The target is the bacterial 3-hydroxyacyl-[acyl-carrier-protein] dehydratase FabZ.

Target sequence: MDVQLPIEAKDIQKLIPHRYPFLQLDRITAFEPMKTLTAIKNVSINEPQFQGHFPDLPVMPGVLIIEAMAQACGTLAILSEGGRKENEFFFFAGIDEARFKRQVIPGDQLVFEVELLTSRRGIGKFNAVAKVDGQVAVEAIIMCAKRVV

Starting minibinder sequence: GREELRKRLAEASQEVGPPYLSPGMVEIFKNMSLRTLHDAMKDLLAQYPEYRKLVEEAEKALQ

Predicted structure:
């Protein structure tokens, strides 16, 4: 199957159900079916998580980076299945071995590199890494579960 | 103790998380370790005055 890259945000919305302000992925830049996917997010000062009353040091919360990594894992799974099927949803089911190695700030571009490790009975296990300027910022093992509604 | 502190941190995370996070992420907070939860949530929780002391307590406990 030929997937035309890059996949822009409007077409990512056809693959995963996330919408403003939950959708974190700006673009899919690489895809190897059942193996790997690369996505990006540009971090900007005007995002909702930076509206806090203590703005002296705007830092992208680690939990939002993990959320974005999980969205990339779900995208890898859905693209590998040939696209999103009606009434099927992938949910973030778990996280292991999370490491937070550097701060991410407005002006940074996050590059998410995710790899499918195992898949059985609707549960996918992924290695996930978020990088800034080639340097790892966050890494984790992420589990996503498929649910038919 | 640290388990009490972890529970308080998980509850705070469930309170502030929903505007930004999928329901699946919010559901797993109760099973995260104190260190993982603190490292993941500290910068978001610190933006809320009512949770700043809790974040500081967790940081001190993890030293």
């Amino acid at each position: 199957m030929d997937v035309q890259l890059p996949i822009e945000a409007k077409d990512i919305q056809k693959l995963i159900p996330h919408r403003y302000p939950f959708l974190q992925l700006d673009r899919i830049t690489a895809f190897e079916p059942m193996k790997t996917l690369t996505a990006i997010k540009n971090v900007s000062i005007n995002e909702p998580q930076f509206q806090g009353h203590f703005p002296d040091l705007p830092v992208m919360p680690g939990v939002l980076i993990i959320e974005a990594m999980a969205q990339a894992c779900g995208t890898l799974a859905i693209l590998s299945e040939g696209g999103r099927k009606e009434n099927e949803f992938f949910f973030f089911a778990g996280i292991d071995e999370a490491r937070f190695k550097r701060q991410v700030i407005p002006g940074d571009q996050l590059v998410f590199e995710v790899e499918l490790l195992t898949s059985r009975r609707g549960i996918g296990k992924f290695n996930a890494v978020a990088k800034v300027d080639g340097q790892v910022a966050v890494e984790a093992i992420i589990m996503c579960a498929k649910r038919v509604v | 103790g640290r388990e009490e502190l972890r529970k308080r941190l998980a509850e705070a995370s469930q309170e502030v998380g929903p505007p930004y996070l999928s329901p699946g992420m919010v559901e797993i907070f109760k099973n995260m370790s104190l260190r993982t939860l603190h490292d993941a949530m500290k910068d978001l929780l610190a933006q809320y005055p009512e949770y700043r002391k809790l974040v500081e307590e967790a940081e001190k406990a993890l030293q």

Every structure and every change in binding described here comes from a computer model's assessment of predicted interfaces, and none has been measured.

The first step replaces M with F at position 41, in the binder's third helix, and is predicted to impair binding severely. In the starting design, M41 rests against V63 of the target. The variant cannot be placed on the target with confidence, so its contacts are unknown. A rigid ring may be harder to accommodate than a flexible methionine in this particular sequence, and the starting design remains the reference.

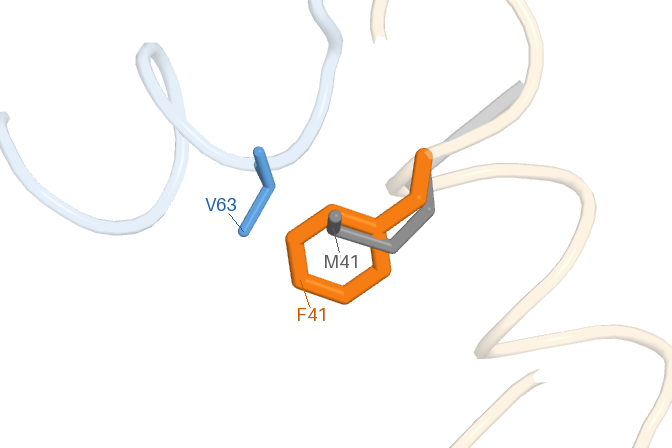
M to F at binder position 41, overlaid on the starting pose beside target V63, with the old side chain in gray, the new one in orange and target residues in blue. These views use one predicted model apiece and draw its polar contacts as dashes; the description keeps to bonds found in a majority of the models.

The second step combines P to K at position 18, in the first helix, with Q to R at position 47, in the third, and the pair is predicted to improve binding. Proline and lysine alike only graze the target's F22. Binder Q47 lies against target G52 and hydrogen bonds to the backbone of Q49 and G52, whereas the longer R47 bonds to the backbone of Q51 and rests on P55 in the same loop. Meanwhile, binder P49 loses contact with target H53 and F54, and binder R52 with F54. Arginine is well suited to reaching exposed backbone carbonyls, but the gain cannot be assigned to either replacement alone. Both are carried into the new reference.

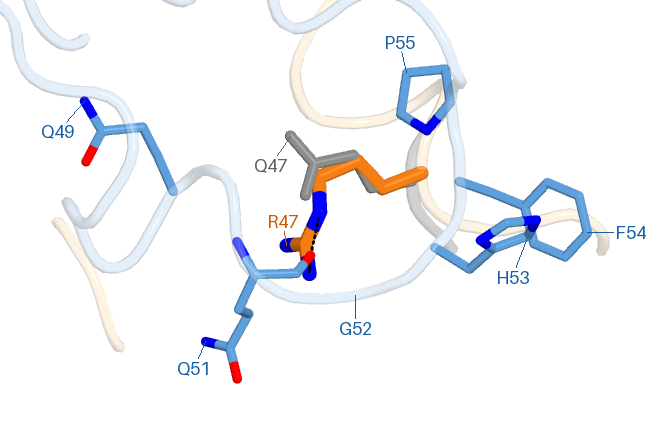
Q to R at binder position 47, with target residues Q49, Q51, G52, H53, F54 and P55.

Next comes K to D at position 18, which is predicted to be strongly deleterious. K18 has only its marginal contact with target F22, and the aspartate variant yields no reliable pose. So slight a contact does not explain the result, although the reversal of charge or an effect on the binder's local conformation could be involved. Lysine stays.

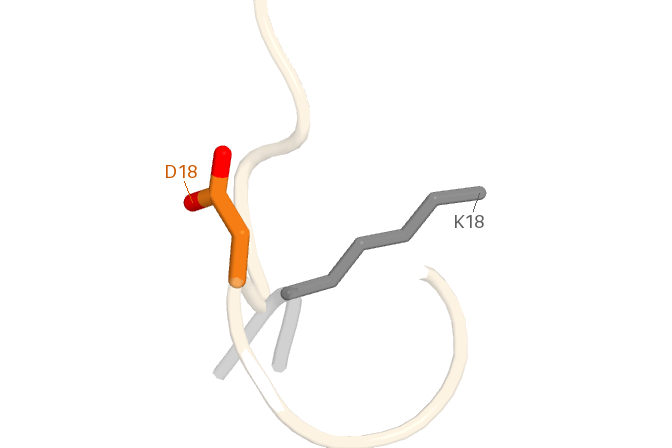
K to D at binder position 18, overlaid on the reference pose, with no target residue near enough to be drawn.

Replacing F with D at position 29, in the second helix, is predicted to weaken binding greatly. The binder's F29 lies against target V63, and with aspartate the model finds no dependable arrangement of the complex. The likely cost is that of exchanging a large hydrophobic ring for a short, charged group that is difficult to bury beside a valine. The reference is unchanged.

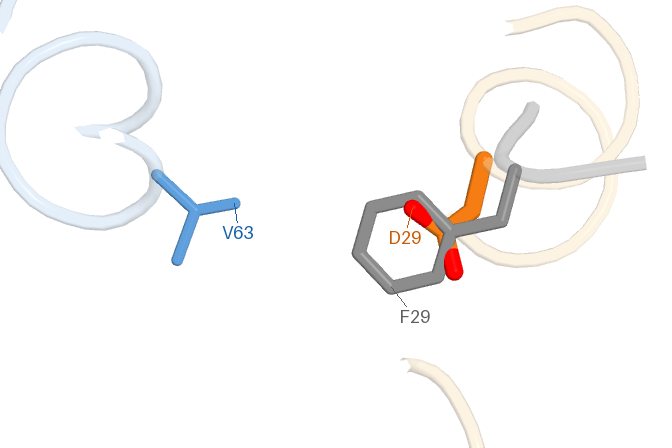
F to D at binder position 29, overlaid on the reference pose next to target V63.

With A to E at position 40, in the third helix, the prediction is for much weaker binding. The binder's A40 sits against target V63 and F100, close enough for its own backbone to hydrogen bond to that of V63. The glutamate variant has no trustworthy pose. Such a close approach probably leaves little room for anything larger than a methyl group, and the nonpolar neighbors offer nothing to a charge. Alanine is retained.

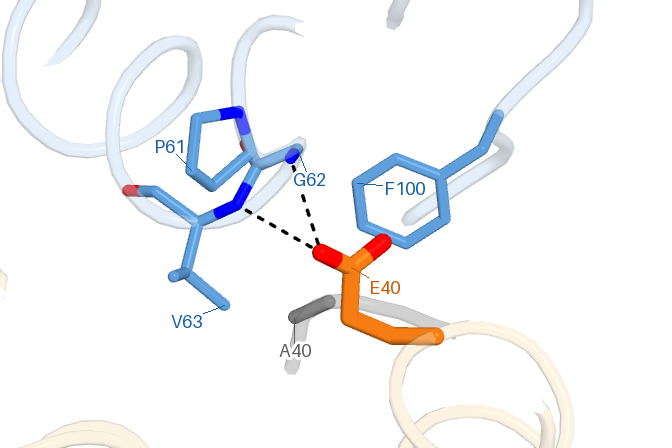
A to E at binder position 40, with target residues P61, G62, V63 and F100.

The sixth step, Y to Q at position 20 in the first helix, is predicted to impair binding substantially. In the reference, the tyrosine lies against P48 and Q49 in a target loop, while the position of the glutamine variant on the target is uncertain. Glutamine can form hydrogen bonds but lacks a broad aromatic face, which may be what this loop requires. The replacement is discarded.

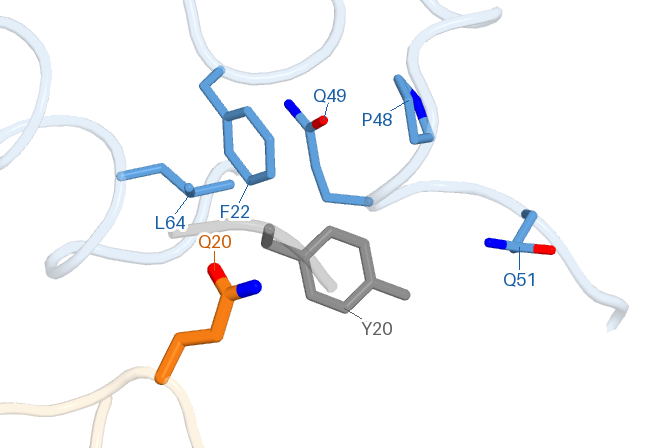
Y to Q at binder position 20, overlaid on the reference pose among target residues F22, P48, Q49, Q51 and L64.

Y to T at position 20 is also predicted to be highly deleterious. Again no credible pose emerges to show what becomes of the contacts with target P48 and Q49. Threonine has a hydroxyl group but carries it close to the backbone, so the result is consistent with a need for the reach and surface of the ring. Y20 remains in the reference.

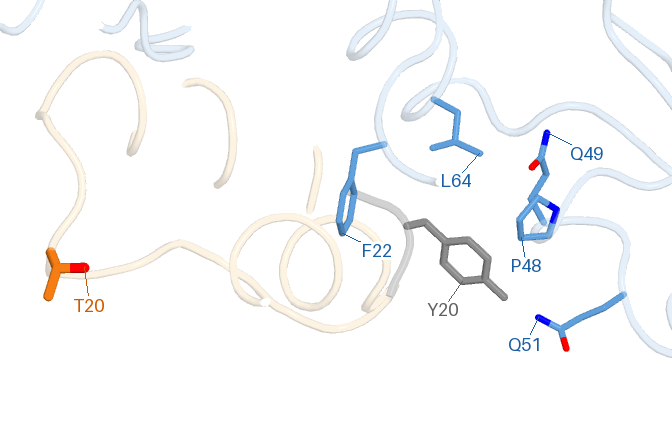
Y to T at binder position 20, overlaid on the reference pose with target residues F22, P48, Q49, Q51 and L64.

At position 25, in the second helix, M to I is predicted to weaken binding sharply. The binder's M25 nestles among V63, I66 and E67 of a target helix and F92 of a target strand. The isoleucine variant cannot be docked with any certainty. Since both residues are hydrophobic, shape is the more plausible cause: methionine can thread between these neighbors, whereas isoleucine is shorter and branches next to the backbone. Methionine is kept.

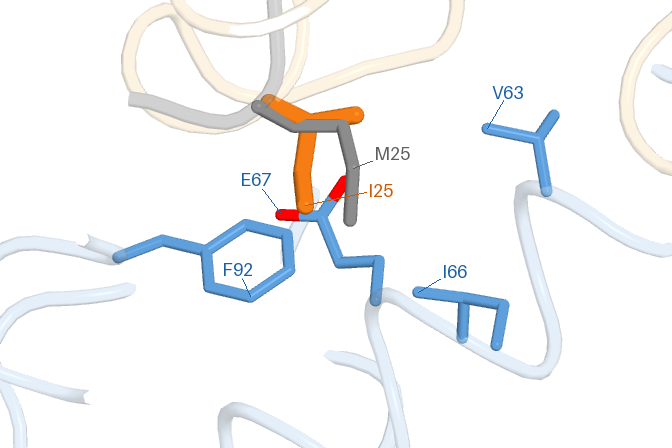
M to I at binder position 25, with target residues V63, I66, E67 and F92.

The ninth step replaces G with E at position 24, also in the second helix, and is predicted to be very deleterious. The glycine only brushes target F92, and no reliable pose is obtained with glutamate. Glycine may be valuable here for the space it leaves, as an added side chain could crowd F92 or bring a negative charge near the target's E67. The reference stands.

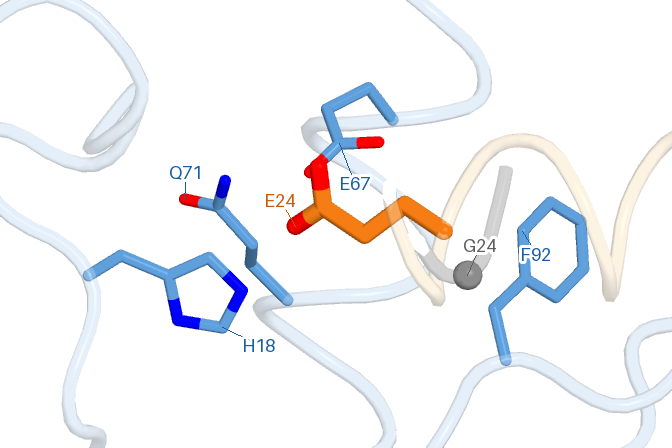
G to E at binder position 24, overlaid on the reference pose near target residues H18, E67, Q71 and F92.

The tenth step introduces M to F at position 41 into the reference that carries K18 and R47, and it is predicted to strengthen binding greatly. F41 rests on target V63, just as the methionine does, and the differences appear around it. Binder F29 gains a contact with target I66 and binder A46 with target P55, while binder M25 moves off V63. The ring may fill the space beside V63 more completely and help settle the neighboring side chains.

The same replacement is predicted to impair binding severely in the starting design, so its effect appears to depend on the residues at positions 18 and 47, in a way the contacts do not explain. F41 becomes part of the reference.

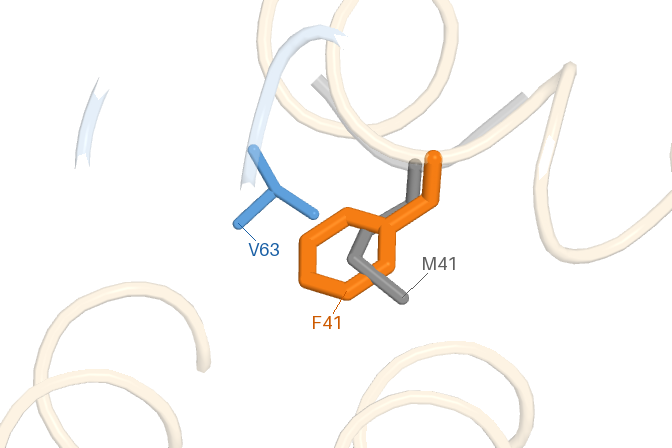
M to F at binder position 41, beside target V63.

The next step pairs I to A at position 28, in the second helix, with D to L at position 39, in the third, and together they are predicted to impair binding. The binder's I28 spans F92, A93, G94 and I95 along a target strand, but alanine reaches only F92. At position 39, leucine lies against target F100 as aspartate does. Binder R47 trades its hydrogen bond and packing at target Q51 for contacts with F50 and P55, and binder R52 regains target F54. Reduced coverage of the strand is a reasonable explanation, although the leucine may also contribute. Neither replacement is adopted.

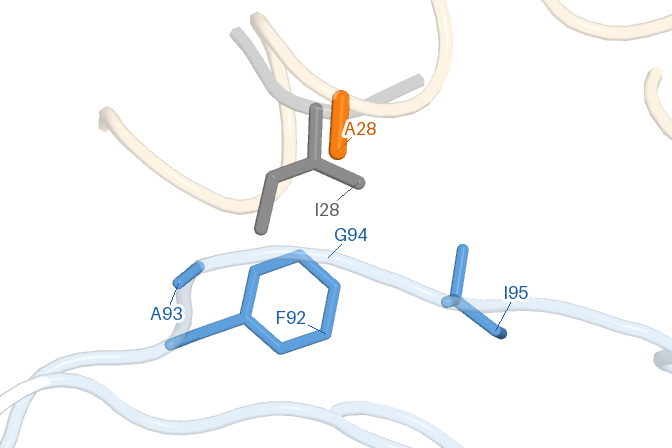
I to A at binder position 28, with target residues F92, A93, G94 and I95.

A single replacement, D to F at position 39, is predicted to weaken binding by a wide margin. The new ring contacts target F100, as the aspartate does, but binder A40 loses its own contact with F100 and binder A46 parts from target P55. Although two aromatic rings can pack favorably, the extra bulk here seems to disturb the seating of the third helix. D39 is retained.

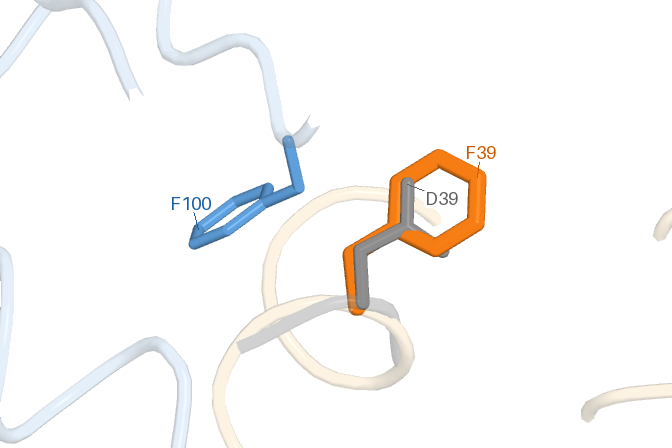
D to F at binder position 39, next to target F100.

For Y to I at position 20, the predicted effect is strongly deleterious. In the current reference, the tyrosine covers target P48, Q49 and L64, and isoleucine keeps Q49 and L64 but loses P48. Elsewhere, binder R47 takes over from A46 in contacting target P55. Taken with the glutamine and threonine variants, this suggests that neither polarity nor hydrophobicity alone can stand in for the long, flat tyrosine side chain, which stays in place.

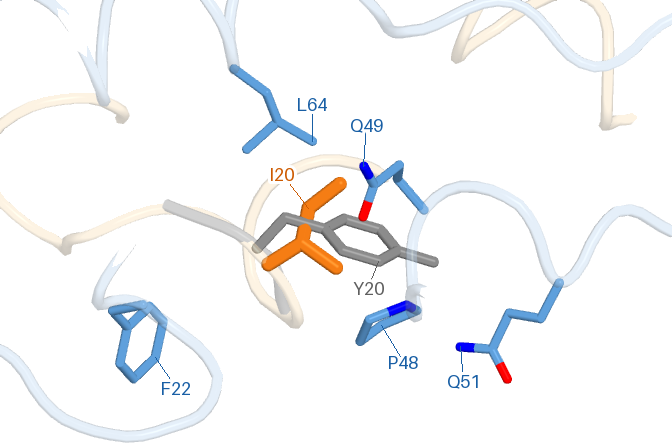
Y to I at binder position 20, with target residues F22, P48, Q49, Q51 and L64.

The fourteenth step, A to I at position 40, is predicted to impair binding heavily. A40 touches target V63 and F100 and forms backbone-to-backbone hydrogen bonds with G62 and V63. Isoleucine extends the packing to target I66, I95 and A98, but those hydrogen bonds disappear and the binder shifts. Binder S22 and P23 now meet target F22, binder Y20 exchanges target P48 for P61, and binder F29 and D39 lose target I66 and F100, respectively. As with glutamate, a larger side chain probably prevents the close backbone approach, and the added hydrophobic contact does not appear to compensate. The reference keeps A40.

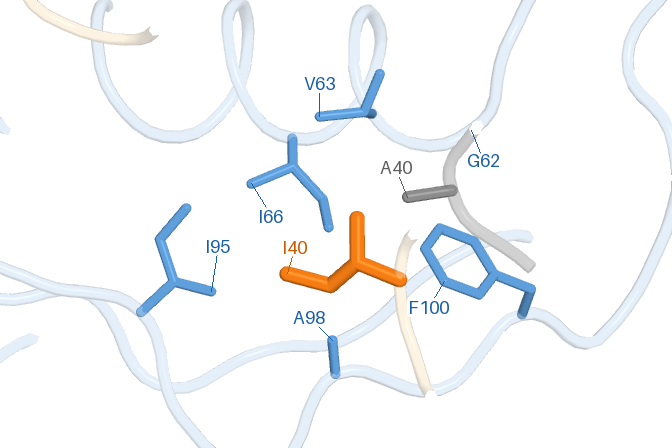
A to I at binder position 40, with target residues G62, V63, I66, I95, A98 and F100.

Changing F to L at position 29 is predicted to weaken binding. The phenylalanine now bridges target V63, I66 and I95, whereas leucine only skims V63. Binder A46 and R47 also lose their packing against target P55 and Q51, respectively. The predicted penalty is milder than that of aspartate in the earlier reference, which suggests that hydrophobic character helps but that the full ring is needed to span this patch. F29 is kept.

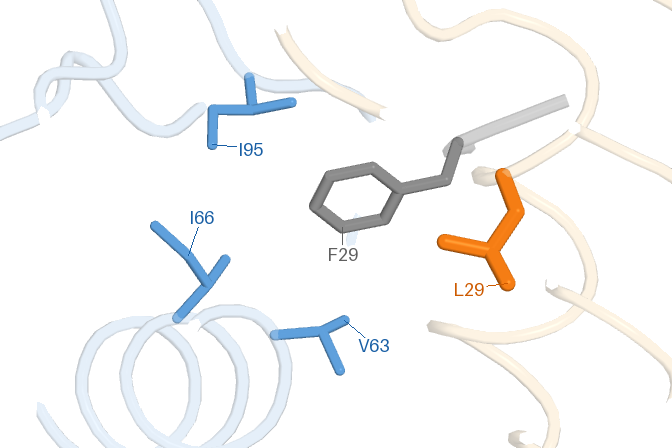
F to L at binder position 29, with target residues V63, I66 and I95.

Y to R at position 20, together with S to K at position 22 in the loop after the first helix, is predicted to be severely deleterious. In the reference, Y20 covers target P48, Q49 and L64, and S22 hydrogen bonds to target E67 through both its backbone and its side chain. The double variant has no dependable pose. Lysine could in principle pair with a glutamate, but it may be too long to reproduce the compact serine geometry. Because every other replacement of Y20 is also predicted to be harmful, the lysine's share is unknown. Both replacements are dropped.

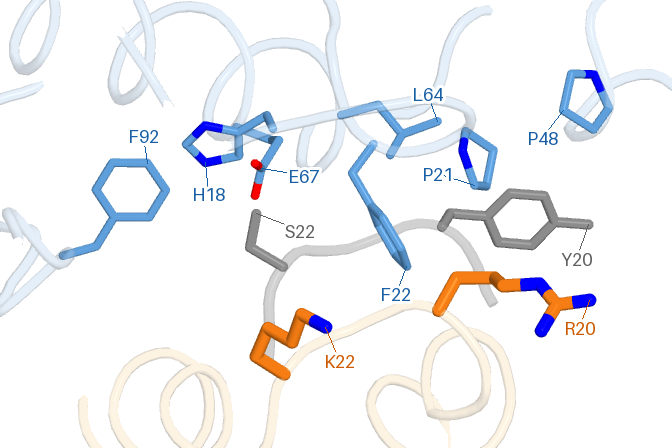
Y to R at binder position 20 and S to K at position 22, overlaid on the reference pose with target residues H18, P21, F22, P48, L64, E67 and F92.

The seventeenth step replaces P with R at position 19, in the first helix, and is predicted to be beneficial. The proline grazes target P21 and F22, and the arginine grazes only F22, so direct contacts do not account for the gain. Farther away, binder R47 gives up its packing on target Q51, settles against F50 and adds hydrogen bonds to the backbone of F50 and G52. Removing the proline may let the binder's backbone adjust, or the added positive charge may help, but neither cause is established. R19 is carried forward.

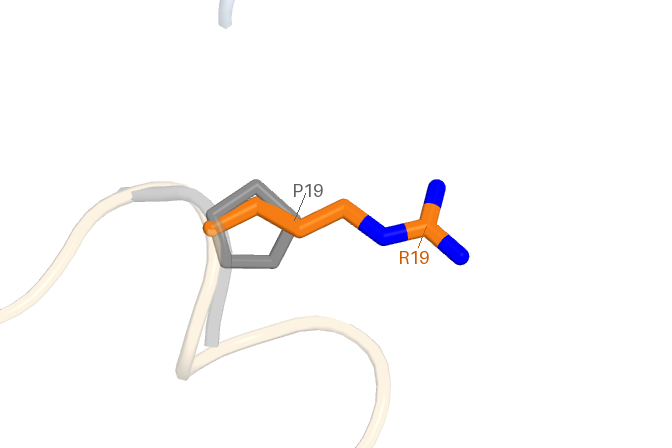
P to R at binder position 19, with no target residue near enough to be drawn.

The resulting design is the best of the series and is predicted to bind far better than the starting one, with a confidently modelled interface. It carries P to K at position 18, P to R at position 19, M to F at position 41 and Q to R at position 47.

Final minibinder sequence: GREELRKRLAEASQEVGKRYLSPGMVEIFKNMSLRTLHDAFKDLLARYPEYRKLVEEAEKALQ

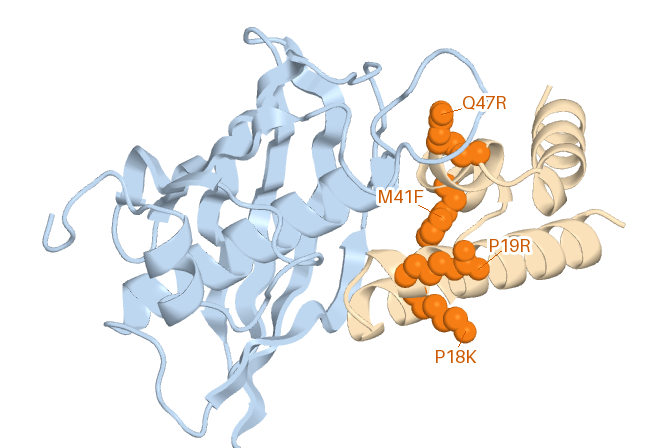
The whole final complex, with the target in pale blue, the binder in pale orange and the side chains that differ from the starting design as orange spheres.

The predictions favor a binder that covers the target's hydrophobic patch at V63, I66, F92 and I95 with closely fitting nonpolar side chains. These are a flexible methionine at binder position 25, a full aromatic ring at 29 and, given K18 and R47, another ring at 41. Isoleucine at 28 extends the coverage along the target strand, although it is replaced only in combination. The binder should stay small where it approaches most closely, with glycine at 24 and with alanine at 40, whose backbone bonds to target G62 and V63.

Around this patch, the favored design places binder Y20 against target P48 and Q49, with a hydrogen bond to Q51. Binder S22 bonds to target H18 and E67, and binder R47 to the backbone of target F50, Q51, G52 and P55. Binder L21, D43 and L44 add packing but are never varied, and the basic residues at 18 and 19 are favored despite making little direct contact. The predictions argue against acidic residues at binder positions 18, 24, 29 and 40, a branched isoleucine at 25, added bulk at 39 or 40, and the loss of the aromatic ring at 20 or 29.